# Nanobody replacements against a VOC domain-containing protein

The target is a VOC domain-containing protein from a Euryarchaeota archaeon.

Target sequence: MAAPLGRLGYLYVGTADFKRDLEYYTQVLGATVLWNYNEFGANVAGLRLSEGPQYLLADHRPAPSCLPLFEVKDLKAAAKDLRARGWKPEGRSVEIPPGPCYVFKDPSGNPLGIFENARPGLVAEAFGGVRRRGKKR

Starting nanobody, numbered sequentially along the chain: QVQLAESGGGLVQPGGSLRLSCSASGGISSFWYRGWYRQAPGKQRELVASIRDFFDEKTNYADSVKGRFTISRDNVEKRVYLEMNNLKPEDTAVYYCNAATFFTQYWGQGTQVTVSS

Computed backbone of the complex, before any changes:
């Protein structure tokens, strides 16, 4: 069986105070805000801290928490393959900004996720890309 | 292509009950936001009840319906319900189902609810 996990794409990081902590990341750690999202009672910011995965700072995740998210090419196929190896997800898939995702825990209880990058350009289009809802030139 | 369809509307007497249902078709298996909105003649569309599901489920209700209306979803997450109890003439409106992914919102065509003696 081929290894189903691709690159570590994101770290989903919980915050108890989105504005305060976003300011810390940008002003103290020098992070670049790649995009922002604030709909339906949730705030999420995509951050670049350095080389490596993008950080997703979010107030709809537990604080403190850090969920590493590994890309797979096809989430259903990867889940089938992983189940054959003894893997079990924690419930059904959920949506995250890049696409559908399964969350699970290792035997010690550390959270991990696998996701399909179903919207590779859409996050950039939504908040910092070519076009967004209501945008005009 | 995601499409939303409402059902369960109709005419009911004050104090009665109705259960609205909204089904989704298309390729999306989960939504991180689902809601019911309503619009009475001459008024703005207003939120009635919503479920937000960003790893945890959180419900929200308009003050005018708290304690009388209940939003819920089935286990397959393609259907959302609005149970409406102790209905009042003021609840008369077209009720719209709303669902959203991170970037895209979808709306149903609406179902009429009429509360009248």

All structures and effects on binding described here are computed predictions, not measurements.

## W32E, R52Y and F54T

W32E, R52Y and F54T vs. the running best, the starting nanobody: predicted binding is weaker. Originally, binder Trp32 in CDR1 lies against target Tyr37. In CDR2, Arg52 hydrogen-bonds to the backbone of target Gly41, and Phe54 meets target Ala42 and His60. The variant has no reliable placement, perhaps because two aromatic surfaces turn polar at once.

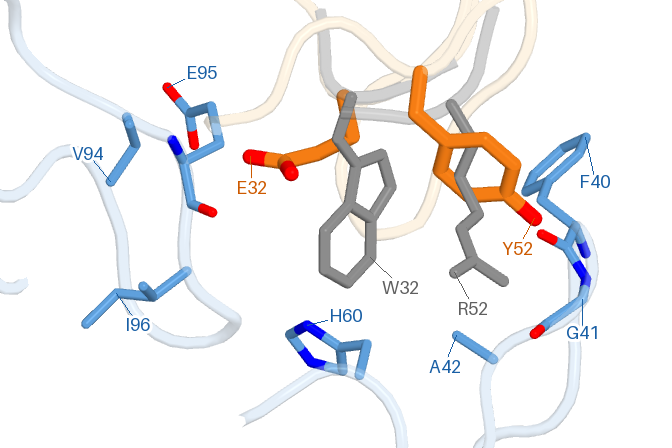
R52Y and W32E, overlaid on the earlier pose near target Phe40, Gly41 and Glu95, with old side chains gray, new ones orange and target residues blue. Each close-up shows one of several predicted models, with close polar atoms joined by dashes; the description keeps to bonds found in a majority of the models.

## W32F

Introducing W32F into the binder increases its predicted affinity. Where tryptophan meets only target Tyr37, phenylalanine reaches Phe40 and Glu95 too, and binder Ser30 and Phe102 also gain contact with that glutamate. The smaller ring probably lets the loops settle closer. This variant becomes the running best.

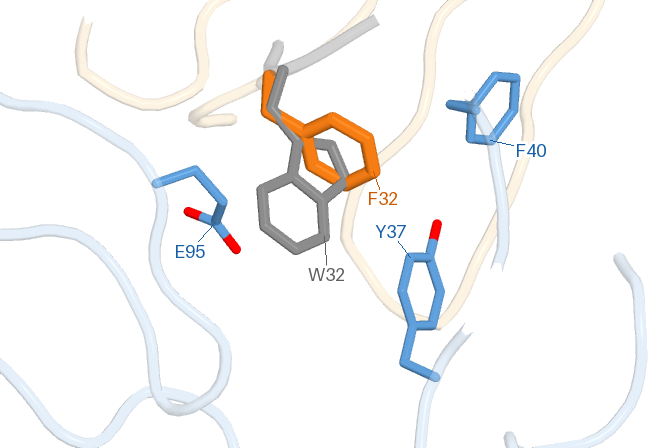
W32F beside target Tyr37, Phe40 and Glu95.

## T101K

Should T101K be adopted, the target is expected to be held far more weakly. Binder Thr101 in CDR3 only grazes target Tyr37, Glu95 and Arg119, and the variant cannot be placed dependably. Such light contacts do not explain so large a loss.

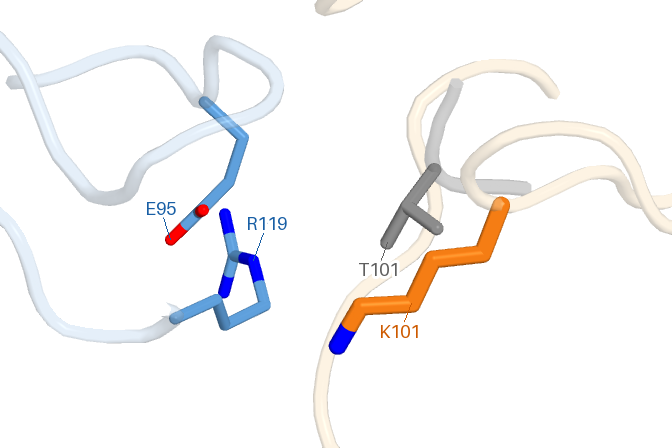
T101K near target Glu95 and Arg119.

## F31L, D53T and F54W

F31L, D53T and F54W vs. the running best: modelled binding is weaker. Binder position 31 loses its faint touch on target Glu95, and position 53 trades a salt bridge with target Arg92 for a backbone-to-backbone hydrogen bond with Glu95. The binder shifts, with Trp54 meeting target Tyr37 instead of Ala42 and His60. Binder Ser30 leaves target Glu95 and binder Phe32 leaves target Tyr37, so the cost may be spread over both loops.

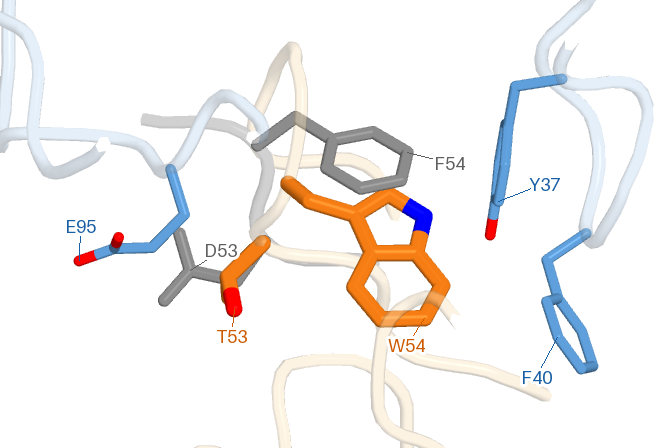
F54W and D53T near target Tyr37, Phe40 and Glu95, with the old binder overlaid on the new pose.

## F54W, F103D and Q105K

Introducing F54W, F103D and Q105K decreases predicted affinity. Binder Trp54 hydrogen-bonds to target Tyr12 and adds packing against Tyr37, Val44 and Pro97. Binder Asp103 meets target Arg119 as well as Leu122, and binder Lys105 gains a salt bridge with target Glu39. However, the pose moves: binder Ser30 loses its hydrogen bond to target Glu95, and binder Phe32 parts from target Tyr37 and Glu95. The gains apparently do not repay unseating CDR1.

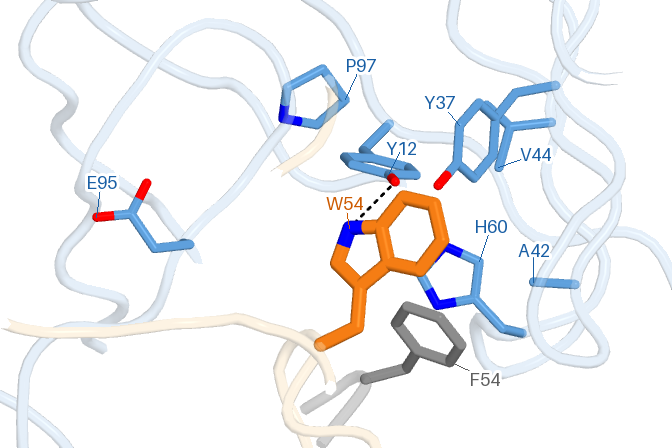
F54W among target Tyr12, Tyr37, Val44, His60 and Pro97.

## F55M, N98Y and F102M

Should F55M, N98Y and F102M be adopted, the predicted hold on the target will be far weaker. Binder Phe55 normally nestles among target Tyr12, His60, Arg61, Val94, Ile96 and Val103. Binder Phe102 covers target Tyr37, Val44, Glu95, Ile96 and Pro97, while binder Asn98 merely brushes target Phe40. No trustworthy pose emerges, possibly because flexible methionines fill these largely hydrophobic sites less well than rings.

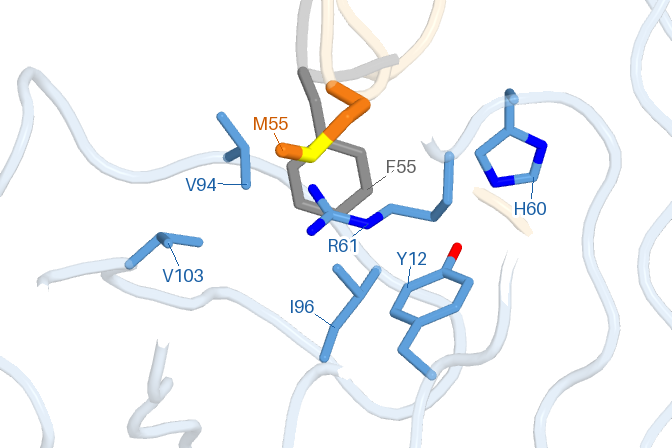
F55M, overlaid on the earlier pose among target Tyr12, His60, Val94 and Ile96.

## F32N, D53Q and F54N

F32N, D53Q and F54N vs. the running best: computed binding is weaker. Binder Asn32 keeps target Glu95 but loses Tyr37 and Phe40, and binder Asn54 keeps only target His60. The binder's neutral Gln53 forfeits the salt bridge to target Arg92. Amides seem to replace neither the ring packing nor the charge.

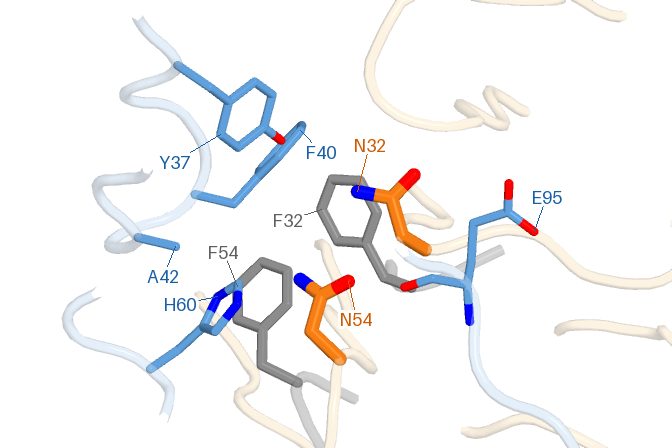
F54N and F32N near target Tyr37, Phe40, His60 and Glu95.

## Y33L, F54Y and F103G

Introducing Y33L, F54Y and F103G sharply decreases predicted affinity. The replaced binder rings touch separate places: Tyr33 at target Phe40, Phe54 at target Ala42 and His60, and Phe103 at target Leu122. Lost packing is a plausible cause, but the variant's placement is uncertain and no replacement can be singled out.

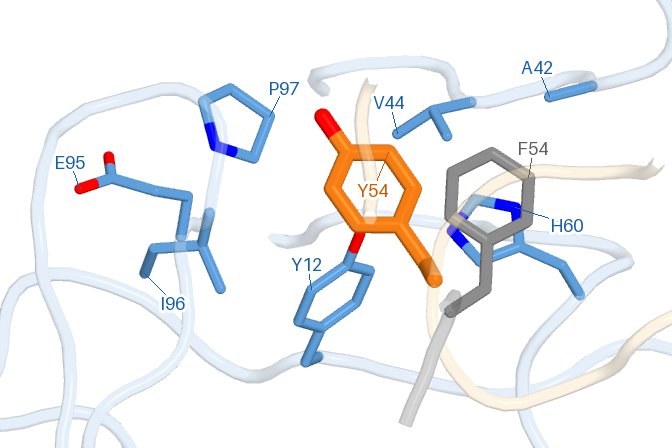
F54Y near target Tyr12, Ala42 and His60.

## F102S

Should F102S be adopted, the target is predicted to be held far more weakly. Serine is too small and polar to cover the patch around target Tyr37, Val44, Ile96 and Pro97 as phenylalanine does, which likely explains why no settled pose is found. Made alone, this replacement points to binder Phe102 as an anchor.

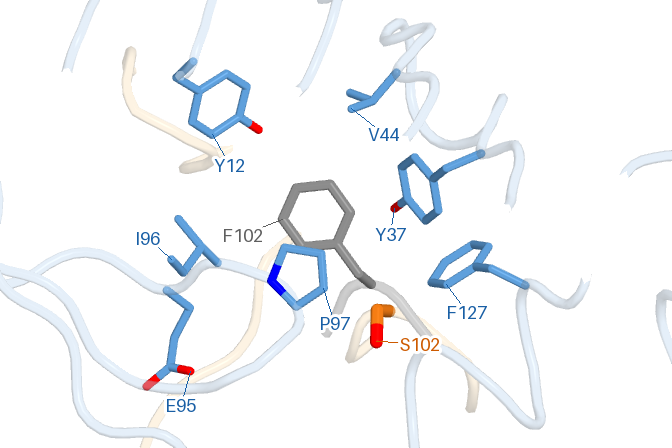
F102S among target Tyr37, Val44, Ile96 and Pro97.

## S30N and T101K

S30N and T101K vs. the running best: predicted binding is far weaker. Binder Ser30 hydrogen-bonds to target Glu95, which binder Thr101 also skims. The variant gives no reliable contacts to compare, but Asn30 evidently does not rescue Lys101 in this background.

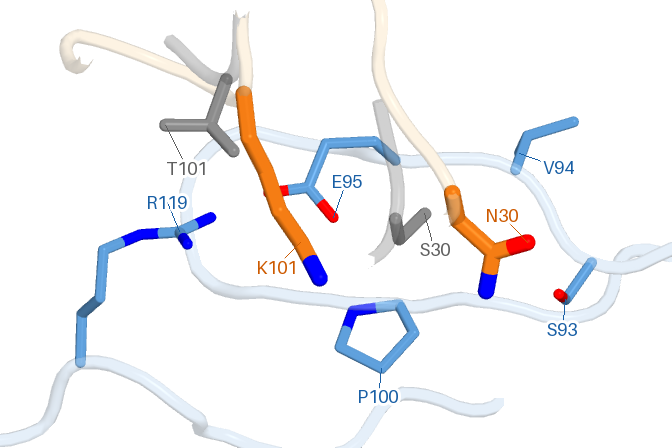
S30N and T101K, overlaid on the earlier pose near target Ser93, Glu95 and Arg119.

## F54L and T104S

Introducing F54L and T104S increases predicted affinity. Binder Leu54 keeps target His60 and releases Ala42, while binder position 104 has no lasting contact before or after. Binder Arg52 also loses a hydrogen bond to the backbone of target Phe40, so the contacts do not explain the gain. Both replacements join the running best.

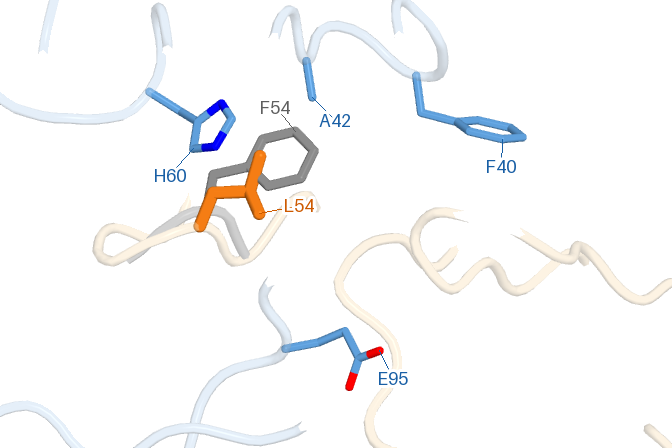
F54L near target Phe40, Ala42 and His60.

## Y33G and D53S

Should Y33G and D53S be adopted, the modelled hold on the target will be much weaker. Binder Gly33 scarcely reaches target Phe40, where tyrosine rests, and binder Ser53 loses the salt bridge to target Arg92. The binder moves, its Arg52 taking up contact with target Phe40 as its Gln105 lets go. Removing a ring and a charge pair together probably undermines the pose.

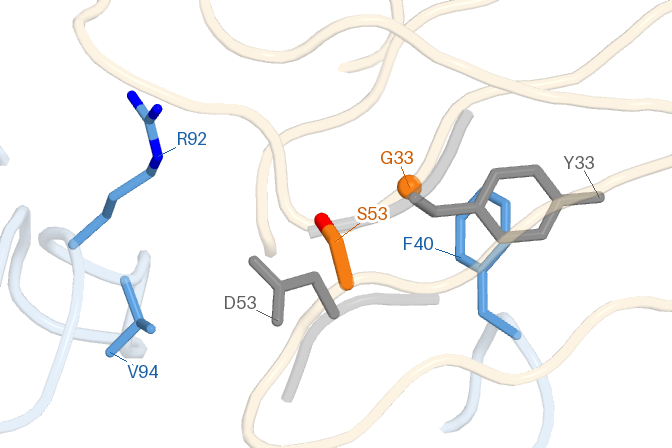
D53S and Y33G near target Phe40, Arg92 and Val94.

## S29D, S30N and T101K

S29D, S30N and T101K vs. the running best: predicted binding is stronger. Binder Asp29 newly brushes target Arg92, and binder Asn30, like the serine before it, only grazes target Glu95. Binder Lys101 now lies against that glutamate, and binder Phe102 gains backbone hydrogen bonds to target Glu95 and Arg119.

Unlike the earlier Lys101 variants, this one carries Asp29, Leu54 and Ser104. The added acid may balance the lysine's charge, or the other two may alter how the loops sit, but no variant separates these possibilities. All three new replacements enter the running best.

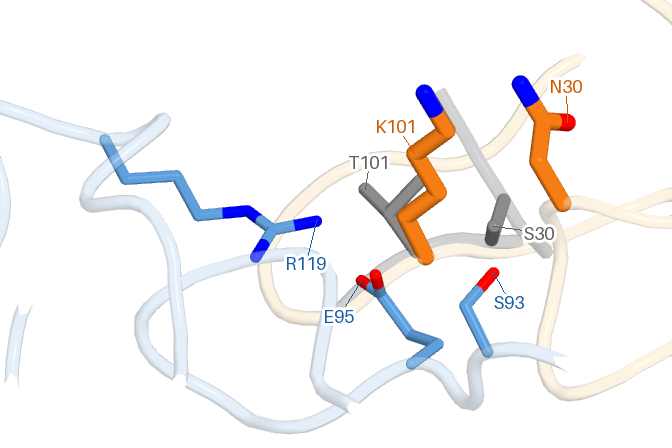
T101K and S30N near target Ser93, Glu95 and Arg119.

## R52S and F55S

Introducing R52S and F55S greatly decreases predicted affinity. The variant has no dependable pose. Short serines presumably can neither reach the backbone of target Gly41, as binder Arg52 does, nor fill the pocket that binder Phe55 occupies.

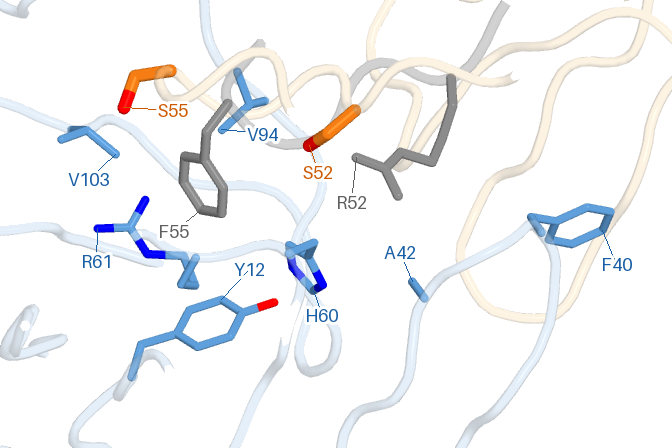
F55S and R52S near target Tyr12, Phe40, His60 and Val94.

## D53N, L54I and F102W

Should D53N, L54I and F102W be adopted, the target is expected to be held far more weakly. Binder Ile54 still meets target His60, and binder Trp102 extends the old ring's reach to target Ala42 and His60. However, the backbone hydrogen bond to target Arg119 disappears, binder Phe32 leaves target Ala42, and binder Asn53 loses target Arg92. The missing charge, crowding by tryptophan, or both could be responsible.

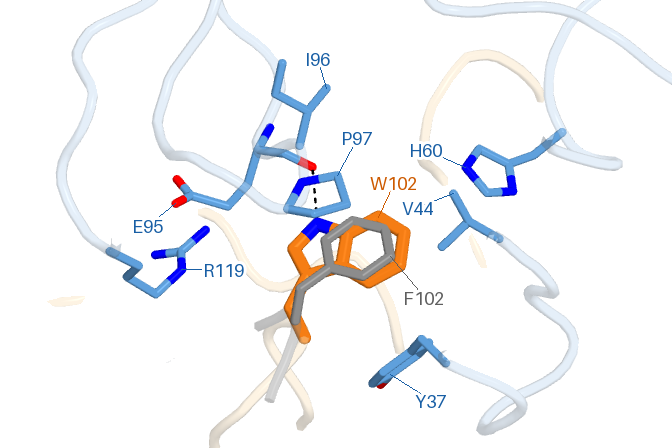
F102W among target Tyr37, Val44, His60, Glu95 and Pro97.

## Y33P and D53Y

Y33P and D53Y vs. the running best: computed binding is far weaker. The binder gives up a ring that meets target Phe40 and the acid that pairs with target Arg92, and its placement becomes unclear. Proline may also distort CDR1.

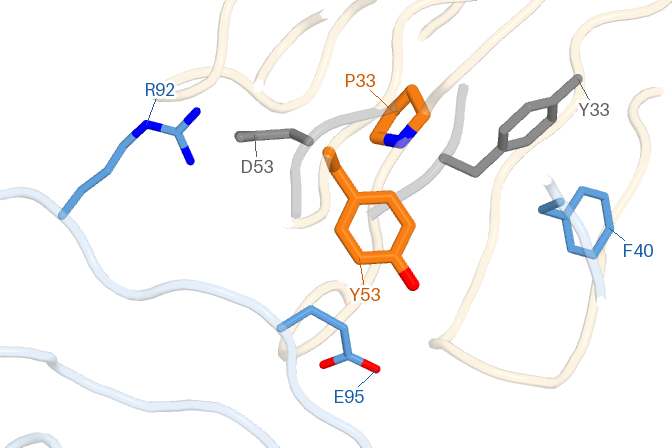
D53Y and Y33P, overlaid on the earlier pose near target Phe40, Arg92 and Glu95.

## S29D, S30N, W32F, F54L, T101K and T104S together

The overall best design carries these six replacements. Its modelled interface is well defined, and it is predicted to bind far better than the starting nanobody.

Final sequence: QVQLAESGGGLVQPGGSLRLSCSASGGIDNFFYRGWYRQAPGKQRELVASIRDLFDEKTNYADSVKGRFTISRDNVEKRVYLEMNNLKPEDTAVYYCNAAKFFSQYWGQGTQVTVSS

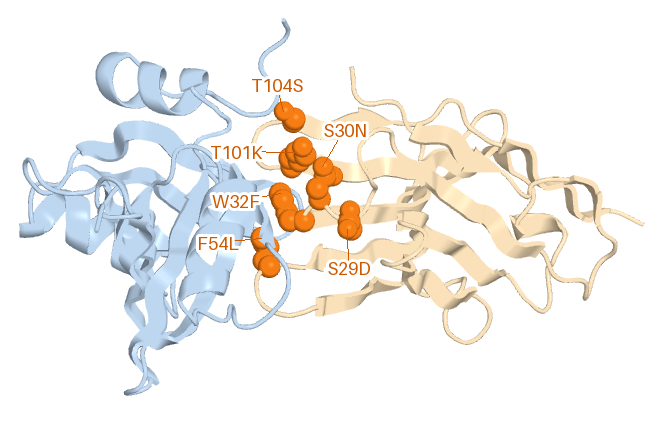
The whole final complex, with the target pale blue, the binder pale orange and the replaced side chains as orange spheres.

## What this target wants from a binder

The predictions favor phenylalanine at binder positions 32, 55 and 102. Phe32 spans target Tyr37, Phe40, Ala42 and Glu95, and Phe102 covers the patch around target Val44, Ile96 and Pro97; single replacements support both. Phe55 fills the pocket around target Tyr12, His60 and Val94, though it is tested only in combination.

Combined variants also favor keeping the binder's Tyr33 ring against target Phe40, its acidic Asp53 opposite target Arg92, its Arg52 as a hydrogen-bond donor to target Gly41, and its hydrophobic Phe103 beside target Leu122. Leucine is enough at binder position 54, where larger rings and polar side chains appear only in losing variants. Binder Lys101 is favored only alongside the other final replacements.

The predictions argue against shrinking the anchoring rings to small or polar residues, neutralizing Asp53, or adding bulk simply to touch more of the target.